# Redesigning a minibinder against an ascorbate-specific PTS EIIA component

The target is the ascorbate-specific PTS system EIIA component from Anaerolineae, possibly one domain of the full protein.

Target sequence: MKLDELLIPDAIQAKLDLSTIDQTIQKAGELLVAAGAVEQRYIQGMKNTLKMVGPYFVIAPGIALLHARPEDGVIKSSLALVTLKRPIPFGHSTNDPVDLVFALAATDKNSHVEALAELAGYLSEEEFLQLLRGSGDTSSLKESIHFYIGKRK

Starting minibinder, the first running best: PSPAARRRHFRELQEIARRMARELRRRYPPTSRRQRRRLARALRIAIGLVPHLAVMAEGSGPEDLRAIERLLEEVFAAIRE

Predicted starting complex, target first:
Amino acid sequence: MKLDELLIPDAIQAKLDLSTIDQTIQKAGELLVAAGAVEQRYIQGMKNTLKMVGPYFVIAPGIALLHARPEDGVIKSSLALVTLKRPIPFGHSTNDPVDLVFALAATDKNSHVEALAELAGYLSEEEFLQLLRGSGDTSSLKESIHFYIGKRK
Amino acid sequence: PSPAARRRHFRELQEIARRMARELRRRYPPTSRRQRRRLARALRIAIGLVPHLAVMAEGSGPEDLRAIERLLEEVFAAIRE
């Protein structure tokens, strides 16, 4: 699946004023639930997975990836994006603090691999990161992402 | 398994991924300084994603290695374009 198919517009929110990891997981999961992508129990699944993965949830400077397993209530493969008004430490020695949070739900391993490769390509582009960090509200963030994905080959 | 054992396992998978990436780089070397920089950044992200591939399934070894290889192959294909 391509990024524009995974990323649910209704699960994008910009510059949220959250202060803890738990609040962030809860909010990102609630966006996925409200979008019909996951069942409520997926949120606890993400919290459990965080304990198992530890600091590896912070995959690059300022960027965290949240997820659980398909059996934790995934309905359809989706990606949520939350950007934070104030960065939060997630416990990574060099990549903290986090201001960009992705929450992934995948129905199967192959779809998950394709989504991660697609995301890695975008996250390696400085222009994309500047766009995510520079958008001050949800509407402008959504528009900027949509335009950027449309331009990118 | 303890948290320390899981972290050790993740680091082992990341080292395997780095070896796979070096093999792929020999097969598909970057052709410019710009492409080399883009590839290095994309590979750093991909290596960071390895623990996430491992926890998405039951963490069975052969499936994890196949997923890692596929992730890296897709990164190289994307950079060549």

Structures and outcomes alike are computed: they rest on how a model scores the interface, and nothing here has been measured.

## R6Y and P51D

This variant changes two binder residues, Arg6 in helix 1 to Tyr and Pro51 in helix 2 to Asp. Predicted affinity stays about level, so the starting design remains the running best.

Arg6 packs on the target's Met52 and hydrogen-bonds to that residue's backbone. Tyr6 keeps the packing and loses the bond, but the binder's neighboring Arg7 now bonds to the Met52 backbone instead. Pro51 packs on the target's Tyr56, whereas Asp51 makes only marginal contact there and with Val53, Phe57 and His67. Binder His52 also gives up its bond to the Tyr56 backbone. A likely reading is that a small charged side chain gains little beside aromatic Tyr56, while the new Arg7 bond makes up some of the loss.

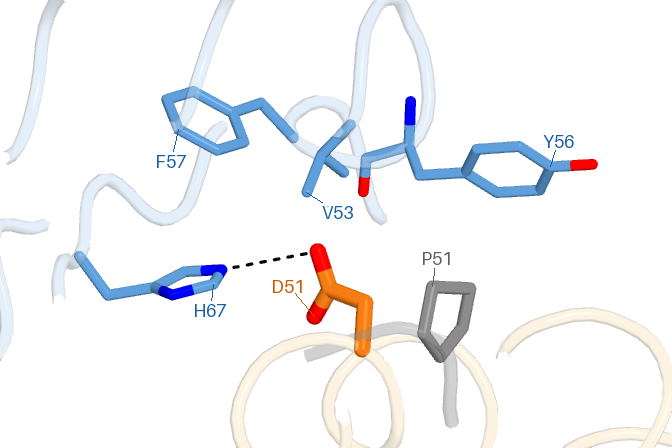
P51D on the binder, with the old side chain in gray, the new one in orange and target residues Val53, Tyr56, Phe57 and His67 in blue. In every panel, a dashed line is a polar contact in that particular model; the description keeps to bonds found in a majority of the models.

## G48A

Here a single mutation replaces Gly48, in the binder's helix 2, with Ala. The variant outperforms the starting design in silico and becomes the running best.

Gly48 has no side chain and only grazes the target's Tyr56 and Ile59. Ala48 adds one methyl group, which packs on Ile59, a loop residue with a greasy side chain. Elsewhere, the backbone of binder Met56 picks up a hydrogen bond to the target's Lys109. The small apolar contact with Ile59 plausibly helps, though one methyl group is thin grounds for the whole gain.

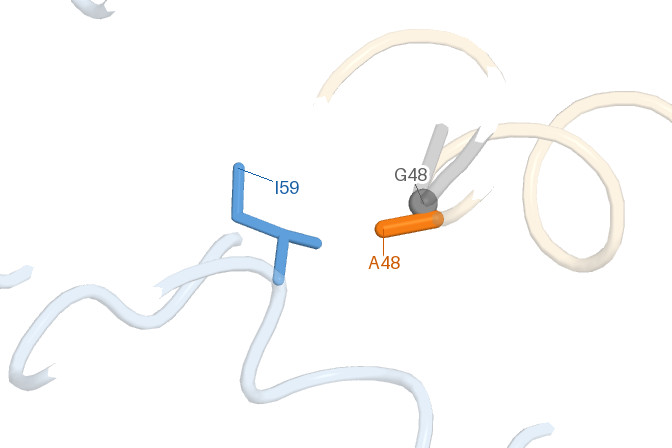
G48A on the binder, beside target residue Ile59.

## F10L and L49E

Two leucine positions are involved: Phe10 in helix 1 becomes Leu, and Leu49 in helix 2 becomes Glu. The variant scores about the same as the running best, which stays as it was.

Phe10 packs on the target's Val53 and Tyr56, and the smaller Leu10 keeps only Tyr56. Leu49 sits against the target's Ile59 and Leu116. Glu49 still packs on both, even though its charge is a poor match for two apolar side chains. The binder's Asp64 gains a salt bridge with the target's Lys109, while the Met56 backbone bond to that lysine disappears. The new salt bridge may offset some of what is lost, but the contacts don't settle why the balance comes out even.

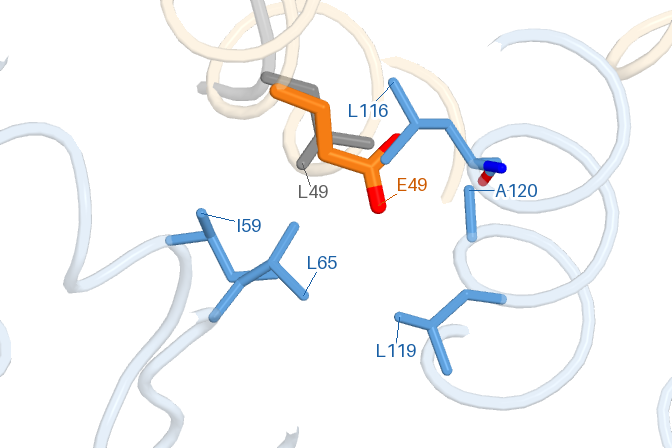
L49E on the binder, with target residues Ile59, Leu65, Leu116, Leu119 and Ala120.

## L49M and A78L

This variant pairs Leu49 to Met, in the binder's helix 2, with Ala78 to Leu, in helix 3. Predicted affinity rises, and the variant takes over as the running best with both mutations aboard.

Leu49 packs on the target's Ile59 and Leu116. The longer, flexible Met49 keeps those two and adds Leu119 and Ala120, further along the same target helix as Leu116. Ala78 has no lasting contact with the target, while Leu78 packs on Ala117. Against this, the Met56 backbone bond to Lys109 is lost. More apolar surface against an apolar stretch of helix probably underlies the gain, but the two mutations arrive together and neither can be credited alone.

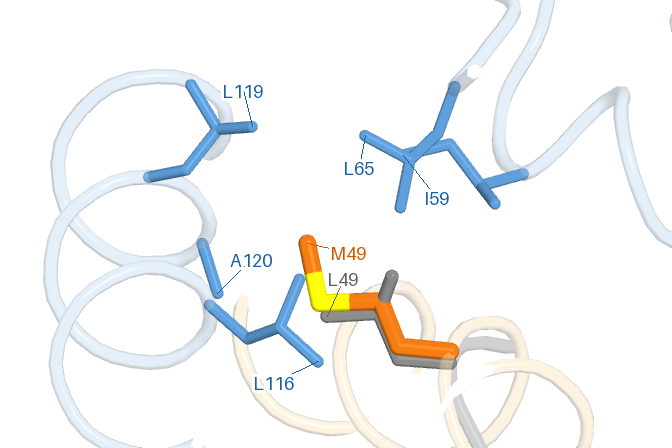
L49M on the binder, with target residues Ile59, Leu65, Leu116, Leu119 and Ala120.

## P51M

Binder position 51 in helix 2 is changed again, this time from Pro to Met. The variant is predicted to bind about as well as the running best, which is kept.

Pro51 packs on the target's Tyr56 alone. Met51 reaches further, packing on Val53, Tyr56, Phe57 and His67. The surroundings rearrange, however. Binder His52 loses its bond to the Tyr56 backbone and its packing on Phe57 and Leu65, and turns up instead against the target's Leu104 and His112. The extra contacts of Met51 are probably paid for by those His52 gives up, which would explain the flat result.

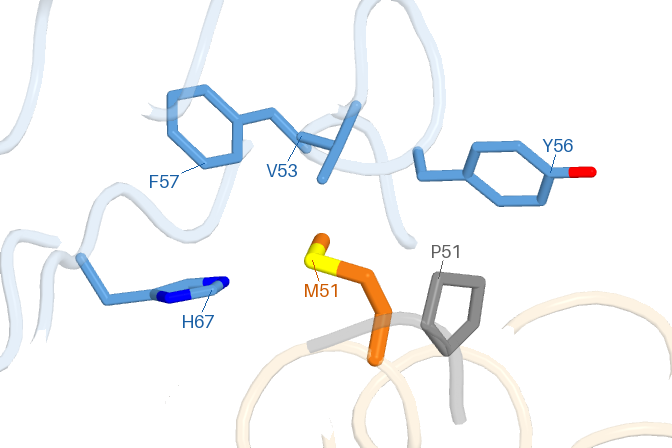
P51M on the binder, with target residues Val53, Tyr56, Phe57 and His67.

## H52A and E74L

Two polar binder residues become apolar: His52 in helix 2 changes to Ala, and Glu74 in helix 3 to Leu. The variant is predicted to strengthen binding, and it replaces the running best.

His52 is well connected, with hydrogen bonds to the target's Tyr56 backbone and to His67, and packing on Phe57, Leu65 and His67. Ala52 keeps only the packing on His67. Glu74 packs on the target's Ala117 but lies close to Glu114, a like charge. Leu74 packs on Val113, Glu114 and Ala117. Since position 52 loses contacts, the likelier source of the gain is position 74, where a repulsion gives way to apolar packing. No variant separates the two, so that remains an inference.

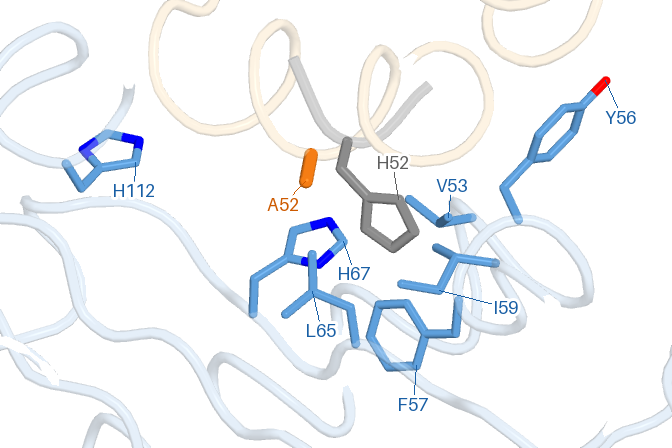
H52A on the binder, with target residues Val53, Tyr56, Phe57, Ile59, Leu65, His67 and His112.

## Q14A and R38L

The binder's Gln14, in helix 1, becomes Ala, and Arg38, in helix 2, becomes Leu. In silico the variant neither gains nor loses appreciably, and the running best stands.

Gln14 packs on the target's Tyr56; Ala14 is too short to keep any steady contact. Arg38 hydrogen-bonds to Ser124 and pairs with Glu125 in a salt bridge, but it also lies near Arg152, another positive charge on the target. Leu38 retains only packing on Glu125. Losing the salt bridge and losing the repulsion from Arg152 may roughly cancel, which would leave position 38 tolerant.

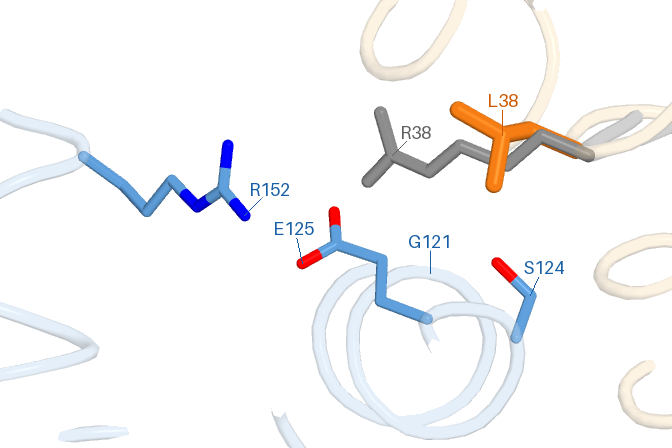
R38L on the binder, with target residues Gly121, Ser124, Glu125 and Arg152.

## F10G and L71V

Both mutations trim apolar side chains: Phe10 in the binder's helix 1 becomes Gly, and Leu71 in helix 3 becomes Val. Predicted affinity falls, and the running best is unchanged.

Phe10 packs on the target's Val53 and Tyr56, while Gly10 just brushes Tyr56. Leu71 sits among Val113, Leu116 and Ala117 on one target helix, and the shorter Val71 loses Leu116. Binder Arg7 gains some contact, including a backbone hydrogen bond to Tyr56, evidently not enough to compensate. Lost apolar packing is the probable cause, though the share belonging to each position is unknown.

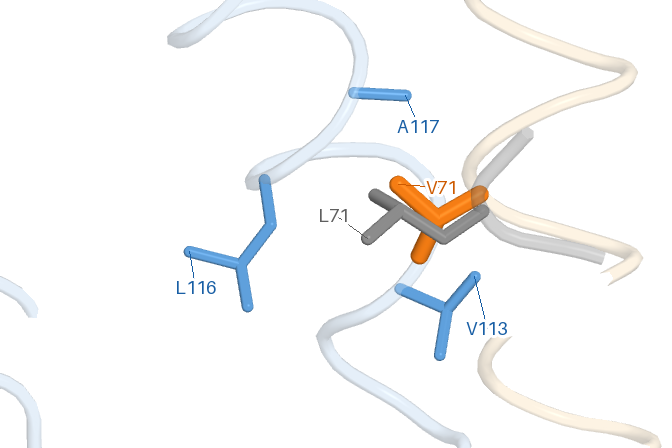
L71V on the binder, with target residues Val113, Leu116 and Ala117.

## A57F and L71A

One side chain grows and another shrinks: Ala57, near the end of the binder's helix 2, becomes Phe, and Leu71 in helix 3 becomes Ala. This variant underperforms the running best in silico and is dropped.

Ala57 packs on the target's Lys109. Phe57 covers more, packing on Pro70, Asp108 and Lys109. Leu71 packs on Val113, Leu116 and Ala117, of which Ala71 retains only faint contact with Val113 and Ala117. Nearby, binder Glu63 comes off Lys109 and Leu78 comes off Ala117. The larger surface at 57 does not rescue the design, and the loss of apolar bulk at 71 is a reasonable suspect, but the pairing leaves the cause open.

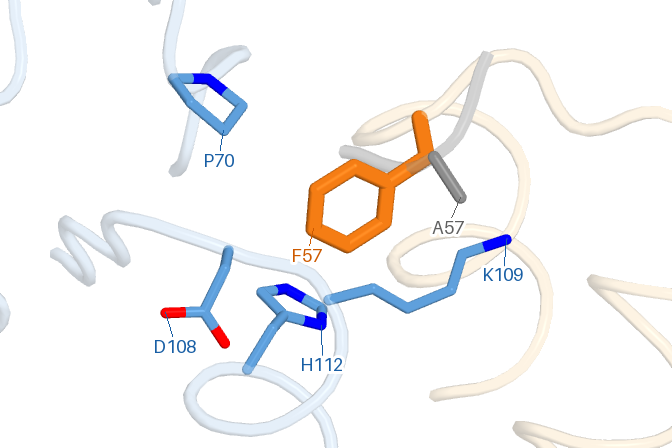
A57F on the binder, with target residues Pro70, Asp108, Lys109 and His112.

## R11E and L71M

Arg11 in the binder's helix 1 switches charge to Glu, and Leu71 in helix 3 becomes Met. The variant comes out roughly equal to the running best, which carries on.

Arg11 scarcely meets the target's Tyr56, whereas Glu11 hydrogen-bonds to it. Met71 packs on Ala117 but no longer on Val113 or Leu116. Other contacts shift as well: binder Asp64 forms a salt bridge with Lys109, while binder Met56 leaves Leu104 and His112. Met is close to Leu in size and polarity, which may be why this exchange is tolerated, with the new polar contacts perhaps helping.

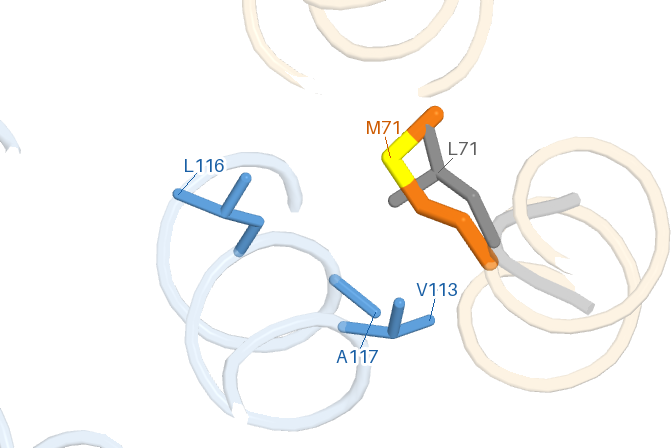
L71M on the binder, with target residues Val113, Leu116 and Ala117.

## R11G and L74I

Arg11 in the binder's helix 1 becomes Gly, and Leu74 in helix 3 becomes its isomer Ile. Predicted affinity is essentially unchanged, so the running best keeps its place.

At position 11 there is little to lose, since both Arg and Gly make only slight contact with the target's Tyr56. Leu74 packs on Val113, Glu114 and Ala117; Ile74 holds the latter two and lets go of Val113. Binder Arg70 gains a hydrogen bond to the backbone of the target's Asn110. The two side chains at 74 are equally apolar and the same size, which probably explains why the swap matters so little.

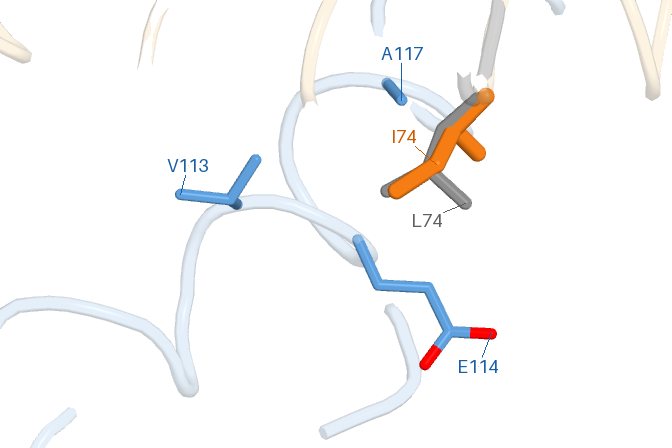
L74I on the binder, with target residues Val113, Glu114 and Ala117.

## R38W and E58W

Two charged binder residues become Trp: Arg38 in helix 2 and Glu58 in the loop that follows it. The prediction is again a near tie, and the running best is retained.

Arg38 bonds to the target's Ser124 and forms a salt bridge with Glu125, with Arg152 close by. Trp38 packs on Gly121 and Glu125 and hydrogen-bonds to Ser124 and Glu125, so it replaces much of what it removes. Glu58 has a salt bridge with Arg69 but a like charge nearby in Glu71; Trp58 has no steady contact at all. The mixed electrostatics around Glu58 may mean that losing it costs little.

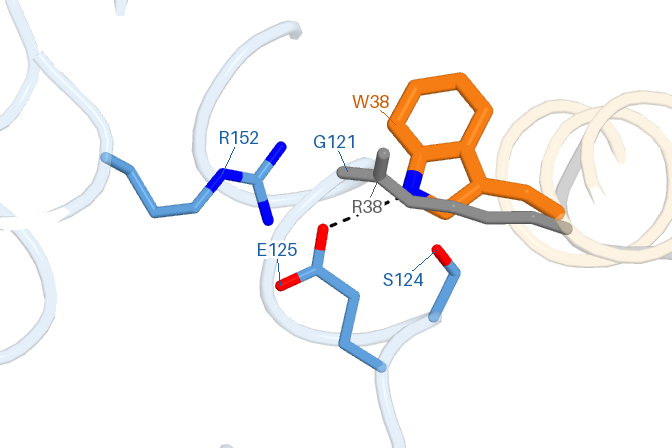
R38W on the binder, with target residues Gly121, Ser124, Glu125 and Arg152.

## S60Q

A single loop mutation turns the binder's Ser60 into Gln. Binding is predicted to be about as strong as before, and the running best does not change.

Ser60 hydrogen-bonds to the target's Lys109. Gln60 is longer and still polar, yet it only skims that lysine and the bond is gone. One hydrogen bond to a charged and probably solvent-exposed side chain may be worth little, which would fit the result.

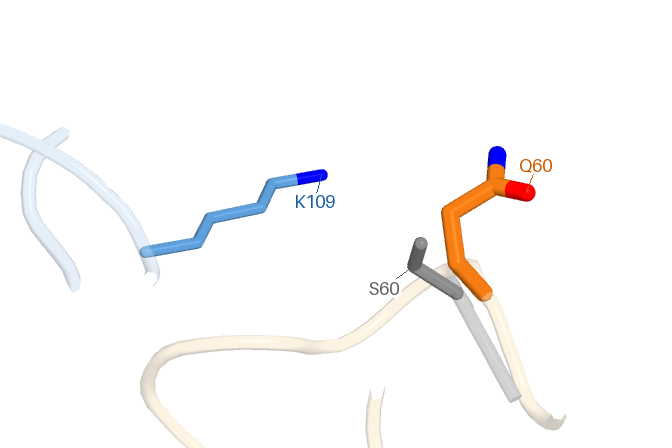
S60Q on the binder, beside target residue Lys109.

## A46F and L71I

Ala46 in the binder's helix 2 becomes Phe, and Leu71 in helix 3 becomes Ile. Predicted affinity drops sharply, and the running best stays put.

The contacts don't account for a loss of this size. Ile71 packs on the same three target residues as Leu71: Val113, Leu116 and Ala117. Position 46 barely meets the target's Ala120 with either side chain, and the one notable loss is binder Ile45's packing on Ala60. Phe is far bulkier than Ala, so it may disturb how the binder itself packs or sits, but this is a guess that the paired mutation leaves untested.

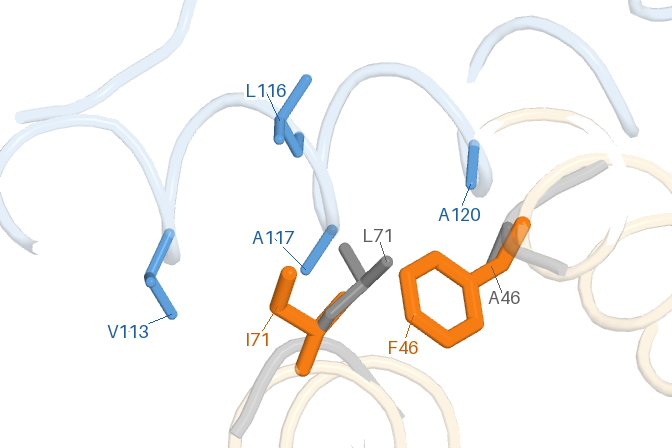
L71I and A46F on the binder, with target residues Val113, Leu116, Ala117 and Ala120.

## A48G

This mutation returns binder position 48, in helix 2, from Ala to the original Gly. The variant is predicted to match the running best closely, and Ala48 is kept.

Ala48 packs on the target's Ile59, and Gly48 falls back to marginal contact with Ile59 and Tyr56. Binder Ile45 also leaves Ala60, while Met49 gains packing on Leu65. The same methyl group came with a gain in the earlier background, where position 49 was still Leu. Its value therefore seems to depend on its surroundings, and the added reach of Met49 may be covering for it here.

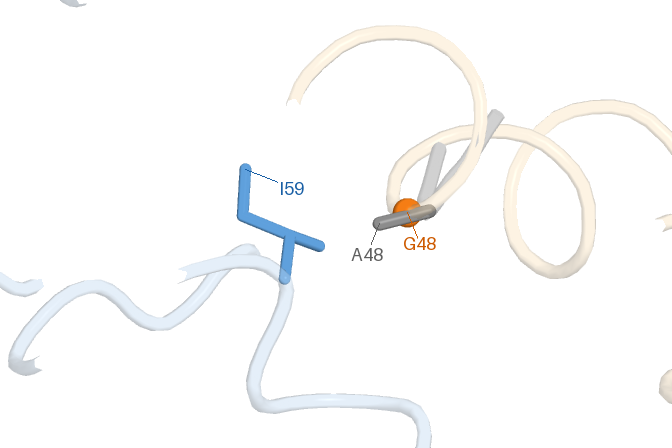
A48G on the binder, beside target residue Ile59.

## E69D

In helix 3 of the binder, Glu69 becomes Asp, one carbon shorter with the same charge. Predicted affinity holds steady, and the running best remains.

Neither side chain has a steady contact with the target. With the charge preserved and nothing at the interface altered, a flat result is what one would expect.

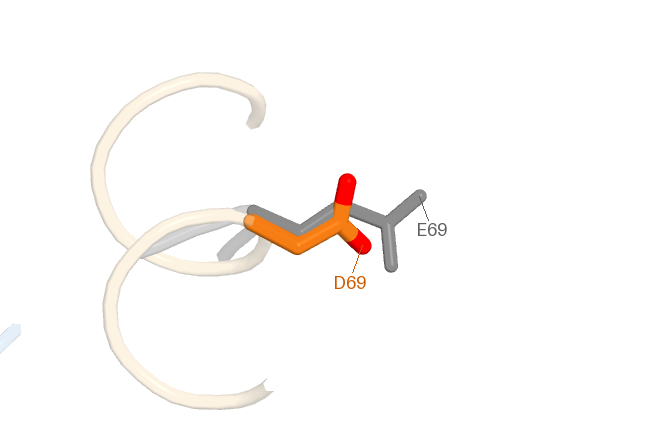
E69D on the binder, with no target residue close enough to be drawn.

## F10H and L78E

Phe10 in the binder's helix 1 becomes His, and Leu78 in helix 3 becomes Glu. The variant performs on a par with the running best, which is not replaced.

His10 keeps the packing on the target's Val53 and loses Tyr56. Leu78 packs on Ala117 and Glu118; Glu78 stays against Glu118, now with two like charges close together, and leaves Ala117. That looks unfavorable, but binder Asp64 gains a salt bridge with Lys109 and Met49 adds packing on Leu65. These gains may offset the losses.

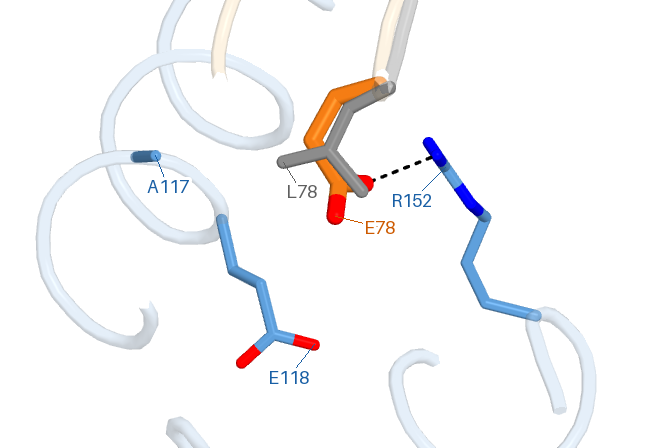
L78E on the binder, with target residues Ala117, Glu118 and Arg152.

## E23A

Glu23, in the binder's helix 1, is cut back to Ala. The computed affinity shows no meaningful change, and the running best is kept.

Position 23 has no steady contact with the target before or after the mutation. Removing a charge this far from the interface probably has little to act on.

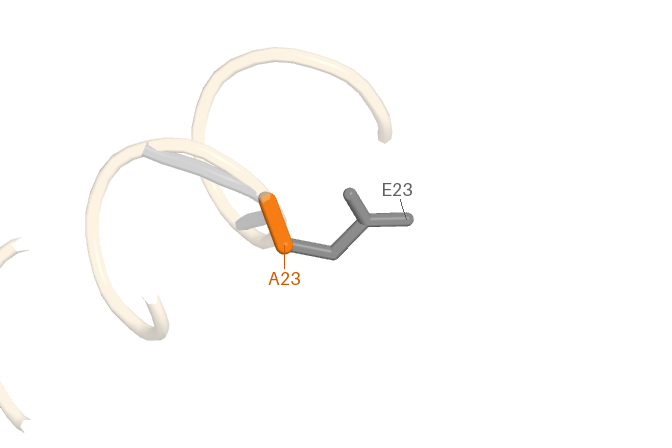
E23A on the binder, with no target residue close enough to be drawn.

## R38Q

Binder Arg38, in helix 2, becomes Gln, which is polar but uncharged. The variant ends level with the running best and does not displace it.

Arg38's bond to the target's Ser124 and its salt bridge with Glu125 give way to a single hydrogen bond between Gln38 and Glu125. The nearby like charge of Arg152 ceases to matter, and binder Asp64 gains a salt bridge with Lys109. As with Leu and Trp at this position, the attraction and repulsion felt by Arg38 may largely cancel.

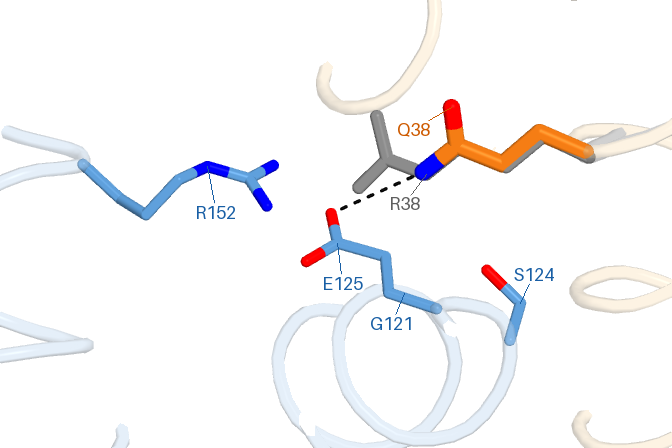
R38Q on the binder, with target residues Gly121, Ser124, Glu125 and Arg152.

## The overall best design

The overall best is the variant that introduced H52A and E74L, which also carries G48A, L49M and A78L. Its predicted affinity is far above that of the starting design.

Sequence of the overall best design: PSPAARRRHFRELQEIARRMARELRRRYPPTSRRQRRRLARALRIAIAMVPALAVMAEGSGPEDLRAIERLLELVFALIRE

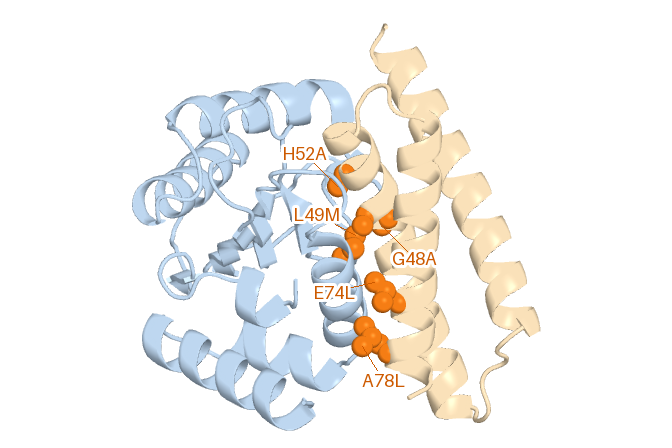
The whole complex, with the target in pale blue, the binder in pale orange and the side chains that differ from the start as orange spheres.

## What this target wants from a binder

The predictions favor an apolar face on the binder's helices 2 and 3, laid against the target helix that carries Val113, Leu116, Ala117 and Ala120. Met49, Leu71, Leu74 and Leu78 do most of this work, with Ile45 alongside. At 49, flexible Met arrived with a gain, though Glu was tolerated there in an earlier background. At 71, Leu is the safe choice and Met looks acceptable. Val, Ala and Ile all appeared in weaker variants, but always beside a second mutation, so their own cost is unproven. At 74, Leu and Ile look interchangeable, and both avoid placing an acid next to the target's Glu114.

Around the target's Tyr56, Phe10 and Pro51 provide packing. Leu or His at 10 passed without a predicted loss, each in a pair, while Gly was part of a weaker variant. Neither Asp nor Met improved on Pro51. A small residue suits position 48 beside Ile59, with Ala at least as good as Gly.

Polar contacts at the rim appear more forgiving. Arg38 can become Leu, Trp or Gln with little predicted change, and Ser60's bond to Lys109 seems dispensable. Positions 23 and 69, which don't touch the target, offer little leverage.

The predictions advise against stripping apolar bulk from the central helix contacts, and they call for caution with a large ring at position 46, where the steepest drop occurred for reasons the contacts don't show.